Biochemist: The target is a DinB-like domain-containing protein from Paenibacillus: MSNKAALSYDRTAEEILKYKEFDEQRLLEPISEGKWSVKEIIGHLYYWDKFILQNHVPYMNEGSNLNAFPNHDSHNREAIEYISVFTTTGSLIDEFVLNRRILIKAISGIDSNAKFTIGSGKRQFTVDKYLKIFIDHDFHHLKQMNERLS

The starting design is a 65-residue minibinder: DYVLSEEDEVMFEDAVETLSRSTGMPIPPGSRIYRQLRRLARRLKKEGKNWYDIIIFFFIFFFSQ

Folding the sequences together gives this model.
């Protein structure tokens, strides 16, 4: 894994950690009508991180085939249900940051040249190509949250 | 209004198939998602992105739904 990718992933955790400074009410309000709240967006990022750490990272070896990504509607619905166990957004943030740092450590041990496929797709990925998807996904959601909280 | 070249159309179809097979989501020609991905690809090609980057943006689109 590239040092740049690890730094980007950690920077997202550091930025989200700062959101603990906002009133809970602001974090629970939808970012715009009909959209997720900041808490729900963080839960969405957290739940994808959990999937990645549990289902993909342990199998990122040369020539491996990873399970397909889950159905996104079902995954998102499960994420919203899952985060209901966190009575405060601050406790979700703490868990997200902890889990993200575990994920970064696990990914740092992957051979950067190992190539694997995902689902029934034939395209080969490296860990760095795989991570670019989620780094850029993070950035998309950070922009949404920062615009709301600014 | 930007038009993909014939070579780009082949690459577009490959990118759609990659997303579909890696997520298990069917993306038949003519579907709403297919049209959204085509518009995205045209925009990114106009911006000078290569097909490696465009495939990444397809996945971001999927995860951002």
């Amino acid at each position: 894994m590239s040092n740049k990718a690890a730094l980007s992933y950690d920077r997202t955790a550091e930025e989200i950690l700062k959101y603990k400074e906002f009133d809970e009410q602001r974090l629970l309000e939808p970012i715009s009508e009909g959209k997720w709240s900041v808490k729900e967006i963080i839960g969405h990022l957290y739940y994808w991180d959990k999937f990645i750490l549990q289902n993909h990272v342990p199998y990122m070896n040369e020539g491996s085939n990873l399970n397909a990504f889950p159905n996104h509607d079902s995954h998102n619905r499960e994420a919203i249900e899952y985060i209901s166990v966190f009575t405060t957004t601050g406790s979700l943030i703490d868990e997200f940051v902890l889990n993200r740092r575990i994920l970064i450590k696990a990914i740092s041990g992957i051979d950067s040249n190992a190539k694997f496929t995902i689902g029934s797709g034939k395209r080969q990925f490296t860990v760095d190509k795989y991570l670019k998807i989620f780094i850029d996904h993070d950035f998309h959601h950070l922009k949404q949250m920062n615009e709301r909280l600014s | 209004d930007y038009v993909l070249s014939e070579e780009d159309e082949v690459m577009f179809e490959d990118a759609v198939e990659t997303l579909s097979r890696s997520t298990g989501m069917p993306i038949p020609p003519g579907s709403r998602i297919y049209r959204q991905l085509r518009r995205l690809a045209r925009r990114l090609k106009k911006e000078g992105k290569n097909w490696y980057d465009i495939i990444i943006f397809f996945f971001i689109f999927f995860f951002s739904q």

Where do they meet?

Structural biologist: The binder's first helix lies against the target loop from I118 to R123. Its third helix covers the target's hydrophobic W48, F69, F125, I133 and F134, which are bordered by histidines and charged residues. Every structure and binding effect we discuss is a computed prediction, not a measurement.

Biochemist: What happens with T23I and I60V in the binder?

Structural biologist: That variant comes out far ahead in the prediction and becomes the working design. In helix 1, I23 meets target F69 as threonine did, but without a polar hydroxyl. In helix 3, the smaller V60 keeps target D136 and adds I133, though binder S22 loses a hydrogen bond. The hydrophobic fit may be better, but neither mutation can be credited alone.

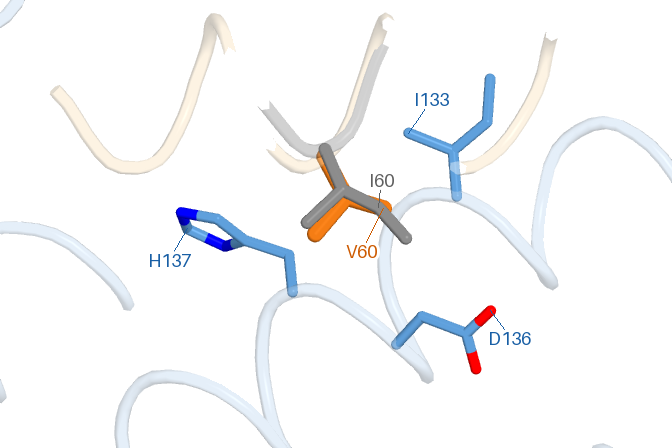
I60V is shown with the old side chain gray, the new one orange and target I133, D136 and H137 blue. Dashes in these pictures mark polar contacts in a single prediction; the description keeps to bonds found in a majority of the models.

Biochemist: And I23M?

Structural biologist: It comes out behind, so I23 stays. Methionine still touches target F69, and helix 3 even gains contacts, so the contacts don't explain the setback.

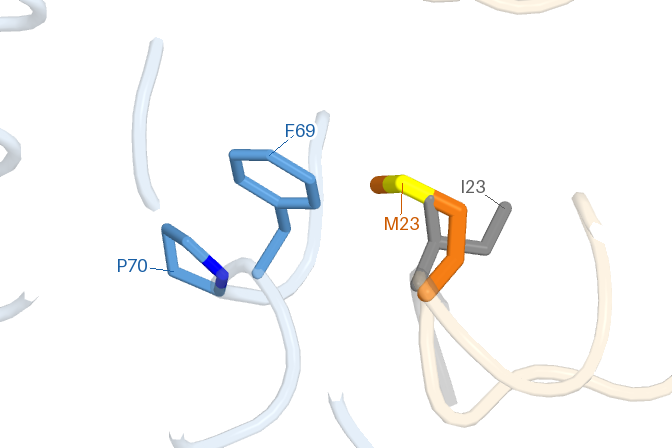
I23M is shown beside target F69 and P70.

Biochemist: What about F62Y with F63W?

Structural biologist: The prediction puts them far behind. Near the end of helix 3, F62 rests on target H72, while F63 nestles among target W48, F69, I133 and F134. The larger rings may not fit, but the variant has no reliable placement to inspect.

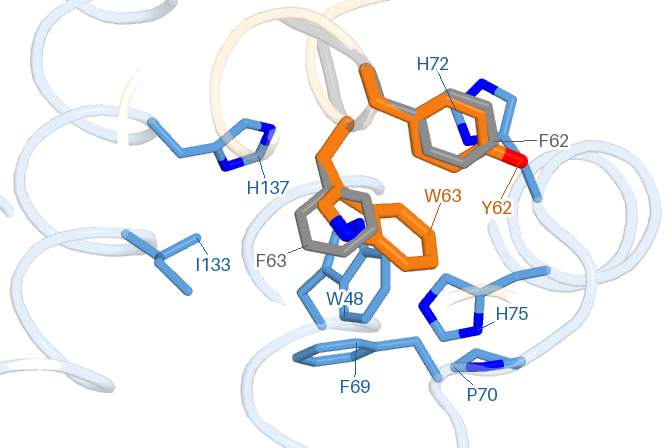
F62Y and F63W are overlaid on the earlier pose, near target W48, F69 and H72.

Biochemist: How does I56R fare?

Structural biologist: It falls far behind. Arginine keeps isoleucine's contacts with target K132 and I133 and adds a salt bridge to D136, but binder F63 loses its backbone hydrogen bond to target H137. The new charge pair apparently doesn't make up for disturbing helix 3.

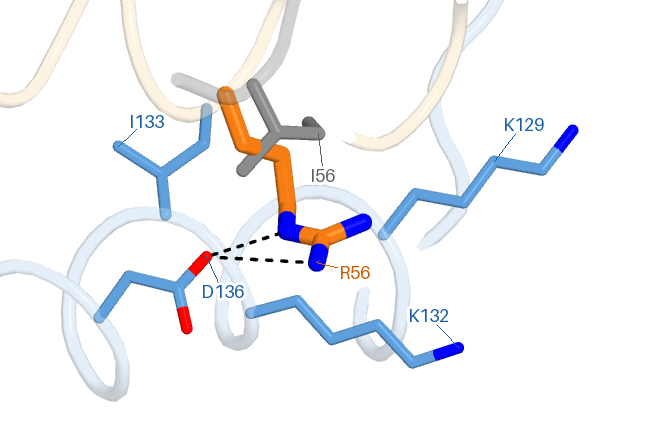
I56R is shown with target K129, K132, I133 and D136.

Biochemist: Suppose we take F63M and S64Y.

Structural biologist: That pair comes out far behind. Methionine occupies the hydrophobic patch but loses target F69 and the backbone hydrogen bond to H137. Y64 touches target H140, as serine did. The missing ring at 63 is a plausible cause, though not an isolated one.

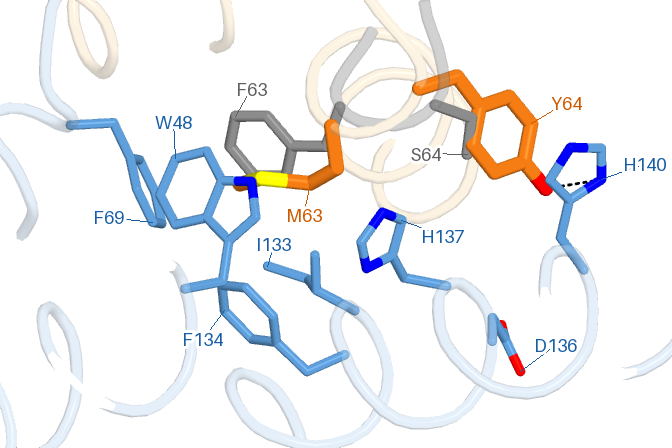
F63M and S64Y appear among target W48, F69, H137 and H140.

Biochemist: What does D14F do?

Structural biologist: It leaves the variant far behind. D14, in helix 1, forms a salt bridge with target R123, whereas phenylalanine finds no lasting partner. Binder I55 loses that arginine too, suggesting that the acid helps hold it in place.

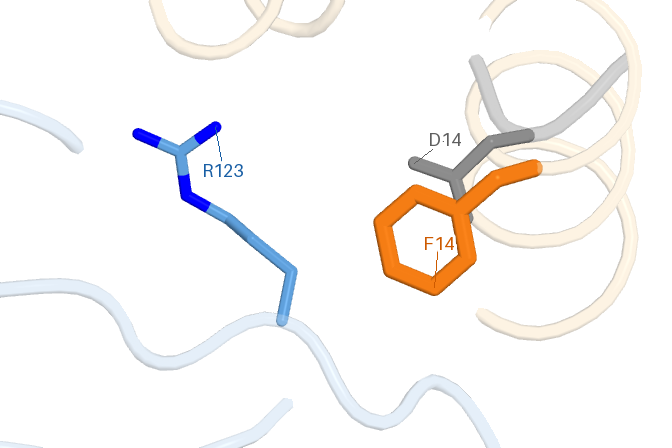
D14F is shown beside target R123.

Biochemist: And R21E with D53Y?

Structural biologist: Far behind in the prediction, with no dependable pose. R21, in helix 1, lies against target S120 and G121, while D53, in helix 3, has no steady partner. Reversing the charge beside that loop may hurt, but either mutation could be responsible.

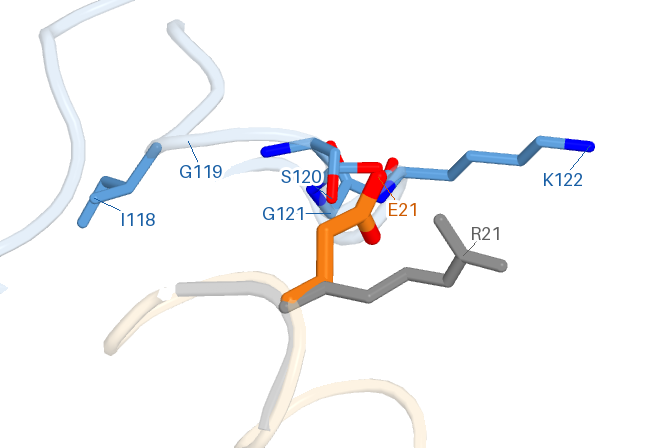
R21E is overlaid on the earlier pose beside target I118 through K122.

Biochemist: How about I55L and F62I?

Structural biologist: They come out ahead, and both join the working design. L55 keeps the contact with target R123, and I62 the one with target H72. Binder M25 now reaches H72 too, and binder Y52 hydrogen-bonds to the backbone of target K129. The reshaped hydrophobic side chains may let their neighbours settle closer.

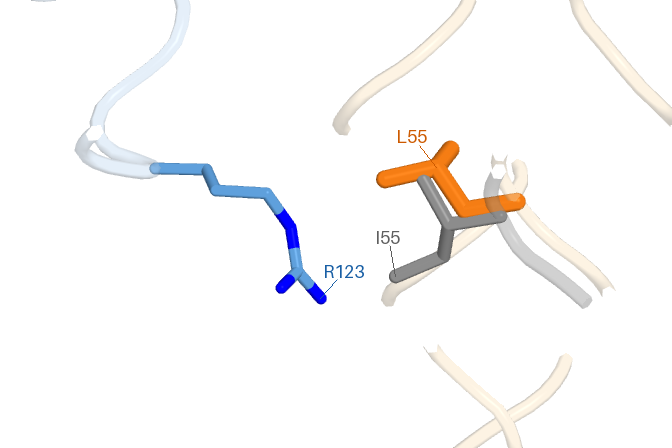
I55L is shown next to target R123.

Biochemist: What comes of I62Q with S64Y?

Structural biologist: The variant lands far behind and can't be placed with confidence. Glutamine makes the contact with target H72 polar, while tyrosine adds bulk where serine only grazes target H137, H140 and H141. Either could unsettle the helix end.

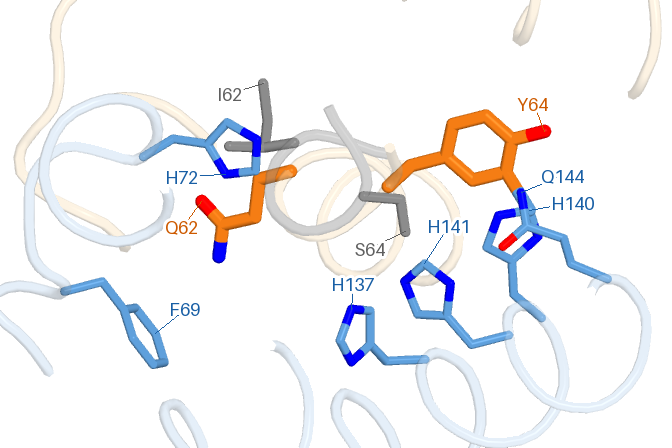
I62Q and S64Y appear with target H72, H137, H140 and H141.

Biochemist: And I62N with F63S?

Structural biologist: These come out far behind, with the pose uncertain. Small polar residues replace the side chains covering target H72 and the patch around W48, probably removing too much hydrophobic surface.

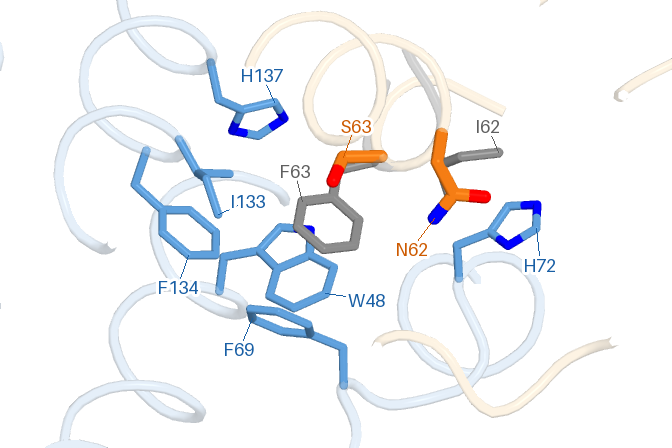
I62N and F63S are overlaid on the earlier pose, near target W48, F69 and H72.

Biochemist: What about S22W and F63Y?

Structural biologist: The prediction has them far behind, without a trustworthy pose. S22, in helix 1, touches target I118 and forms a backbone hydrogen bond with target F69, so tryptophan may lack room. Tyrosine at 63 would also bring a hydroxyl into hydrophobic surroundings.

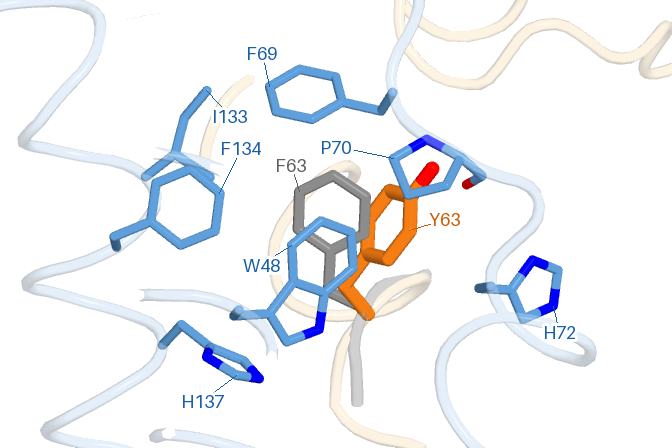
F63Y is overlaid on the earlier pose among target W48, F69, I133 and F134.

Biochemist: How does Y52D do?

Structural biologist: It comes out ahead and is carried forward. Early in helix 3, tyrosine's contacts with target K129 give way to a salt bridge with target R123, which already pairs with binder D14. L55 loses that arginine, while the F63 backbone gains a hydrogen bond to target N76. A second acid seems to suit this positively charged region.

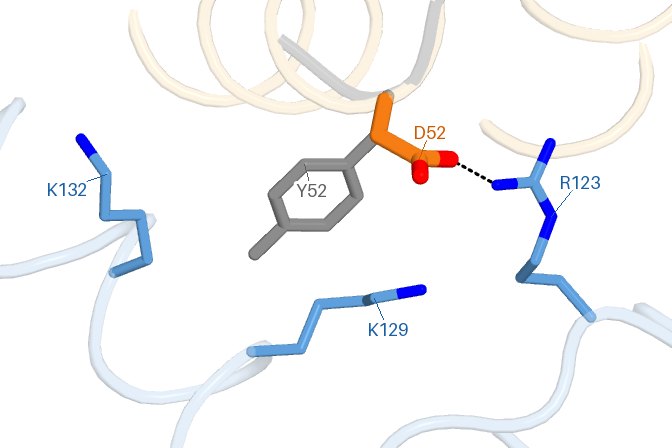
Y52D is shown with target R123, K129 and K132.

Biochemist: And F59L?

Structural biologist: That one comes out behind. In the middle of helix 3, leucine still meets target F69, F125 and I133. Despite gains elsewhere, binder D14 and T18 lose target R123, so the smaller side chain may alter how helix 1 sits.

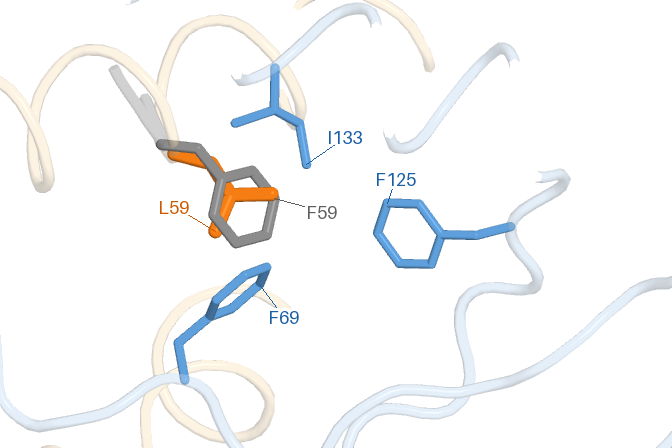
F59L appears among target F69, F125 and I133.

Biochemist: What about F59M?

Structural biologist: It ends up far behind. Methionine keeps target F125 and I133 but loses F69, and binder F63 loses its hydrogen bond to target N76. A rigid ring seems to span this patch better than either aliphatic replacement.

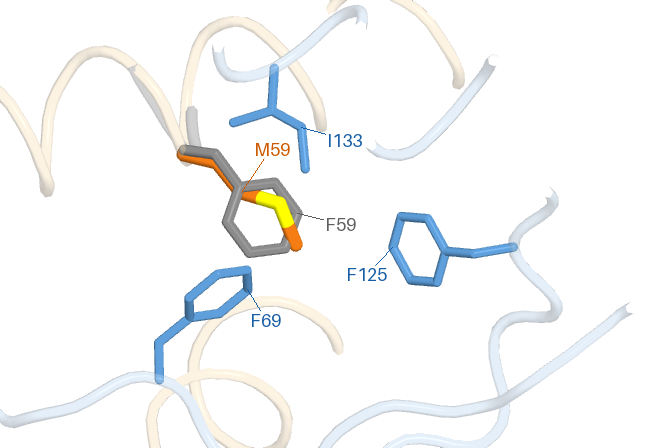
F59M is shown against target F69, F125 and I133.

Biochemist: Suppose we combine I56D and F63P.

Structural biologist: They come out far behind, and no clear pose emerges. Aspartate would put a negative charge where isoleucine touches target I133 and the acidic D136. Proline removes the aromatic ring and may distort the helix.

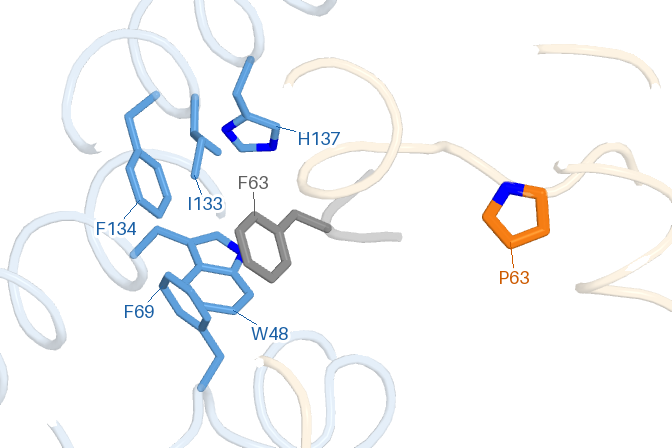
F63P is overlaid on the earlier pose near target W48, F69, I133 and F134.

Biochemist: And D52Q with V60D?

Structural biologist: Far behind as well, and the placement is unreliable. Glutamine can't form the salt bridge with target R123, while aspartate replaces a valine lying against target D136, H137 and H140. Lost attraction and new repulsion could both contribute.

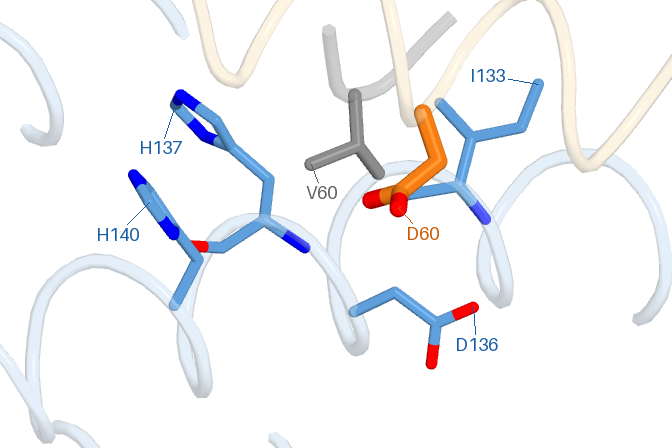
V60D is shown with target I133, D136, H137 and H140.

Biochemist: How do F63M and S64N fare?

Structural biologist: The prediction puts them far behind. Methionine keeps the ring's hydrophobic partners, though the backbone hydrogen bond to target H44 goes. Asparagine hydrogen-bonds to target H44, H137, H140 and H141, which serine only brushes. The contacts don't readily explain so large a drop; losing the ring or burying an amide may be costly.

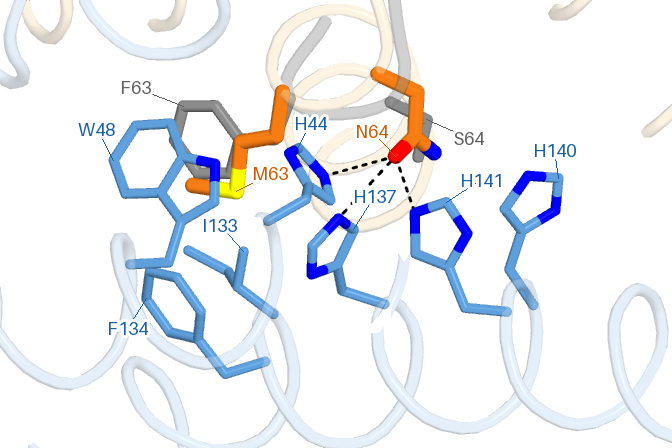
F63M and S64N appear with target H44, W48, H137, H140 and H141.

Biochemist: Which design is best overall?

Structural biologist: The one carrying T23I, Y52D, I55L, I60V and F62I. It comes out far ahead of the start, with a confidently predicted interface: DYVLSEEDEVMFEDAVETLSRSIGMPIPPGSRIYRQLRRLARRLKKEGKNWDDILIFFFVFIFSQ

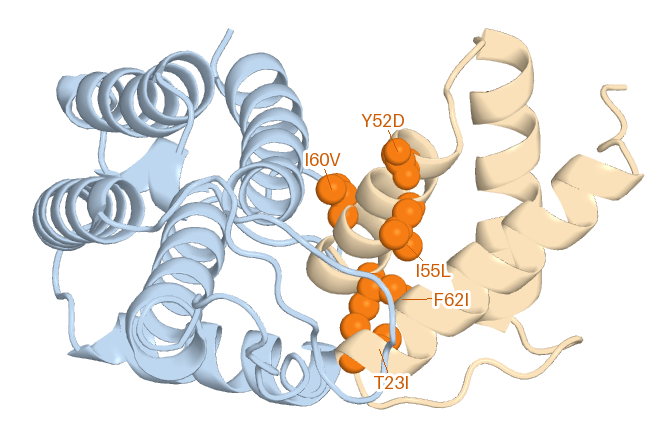
The whole complex shows the target in pale blue and the binder in pale orange, with side chains changed from the start as orange spheres.

Biochemist: So what does this target want from a binder?

Structural biologist: The predictions favor phenylalanines at binder positions 59 and 63, covering target W48, F69, F125, I133 and F134, although 63 only ever changes alongside another position. Around them they favor aliphatic side chains: isoleucine at 23 and 56 and, on the evidence of paired mutations, valine at 60 and isoleucine at 62. Acids at 14 and 52 suit target R123, while binder R21 and S22 supply backbone hydrogen bonds to the target's loops.

They argue against replacing either phenylalanine, removing the acid at 14 or putting a charge at 56. Paired mutations also caution against an acid at 21 or 60, polar residues at 62 and extra bulk at 22 or 64. An added salt bridge or hydrogen bond doesn't by itself put a variant ahead.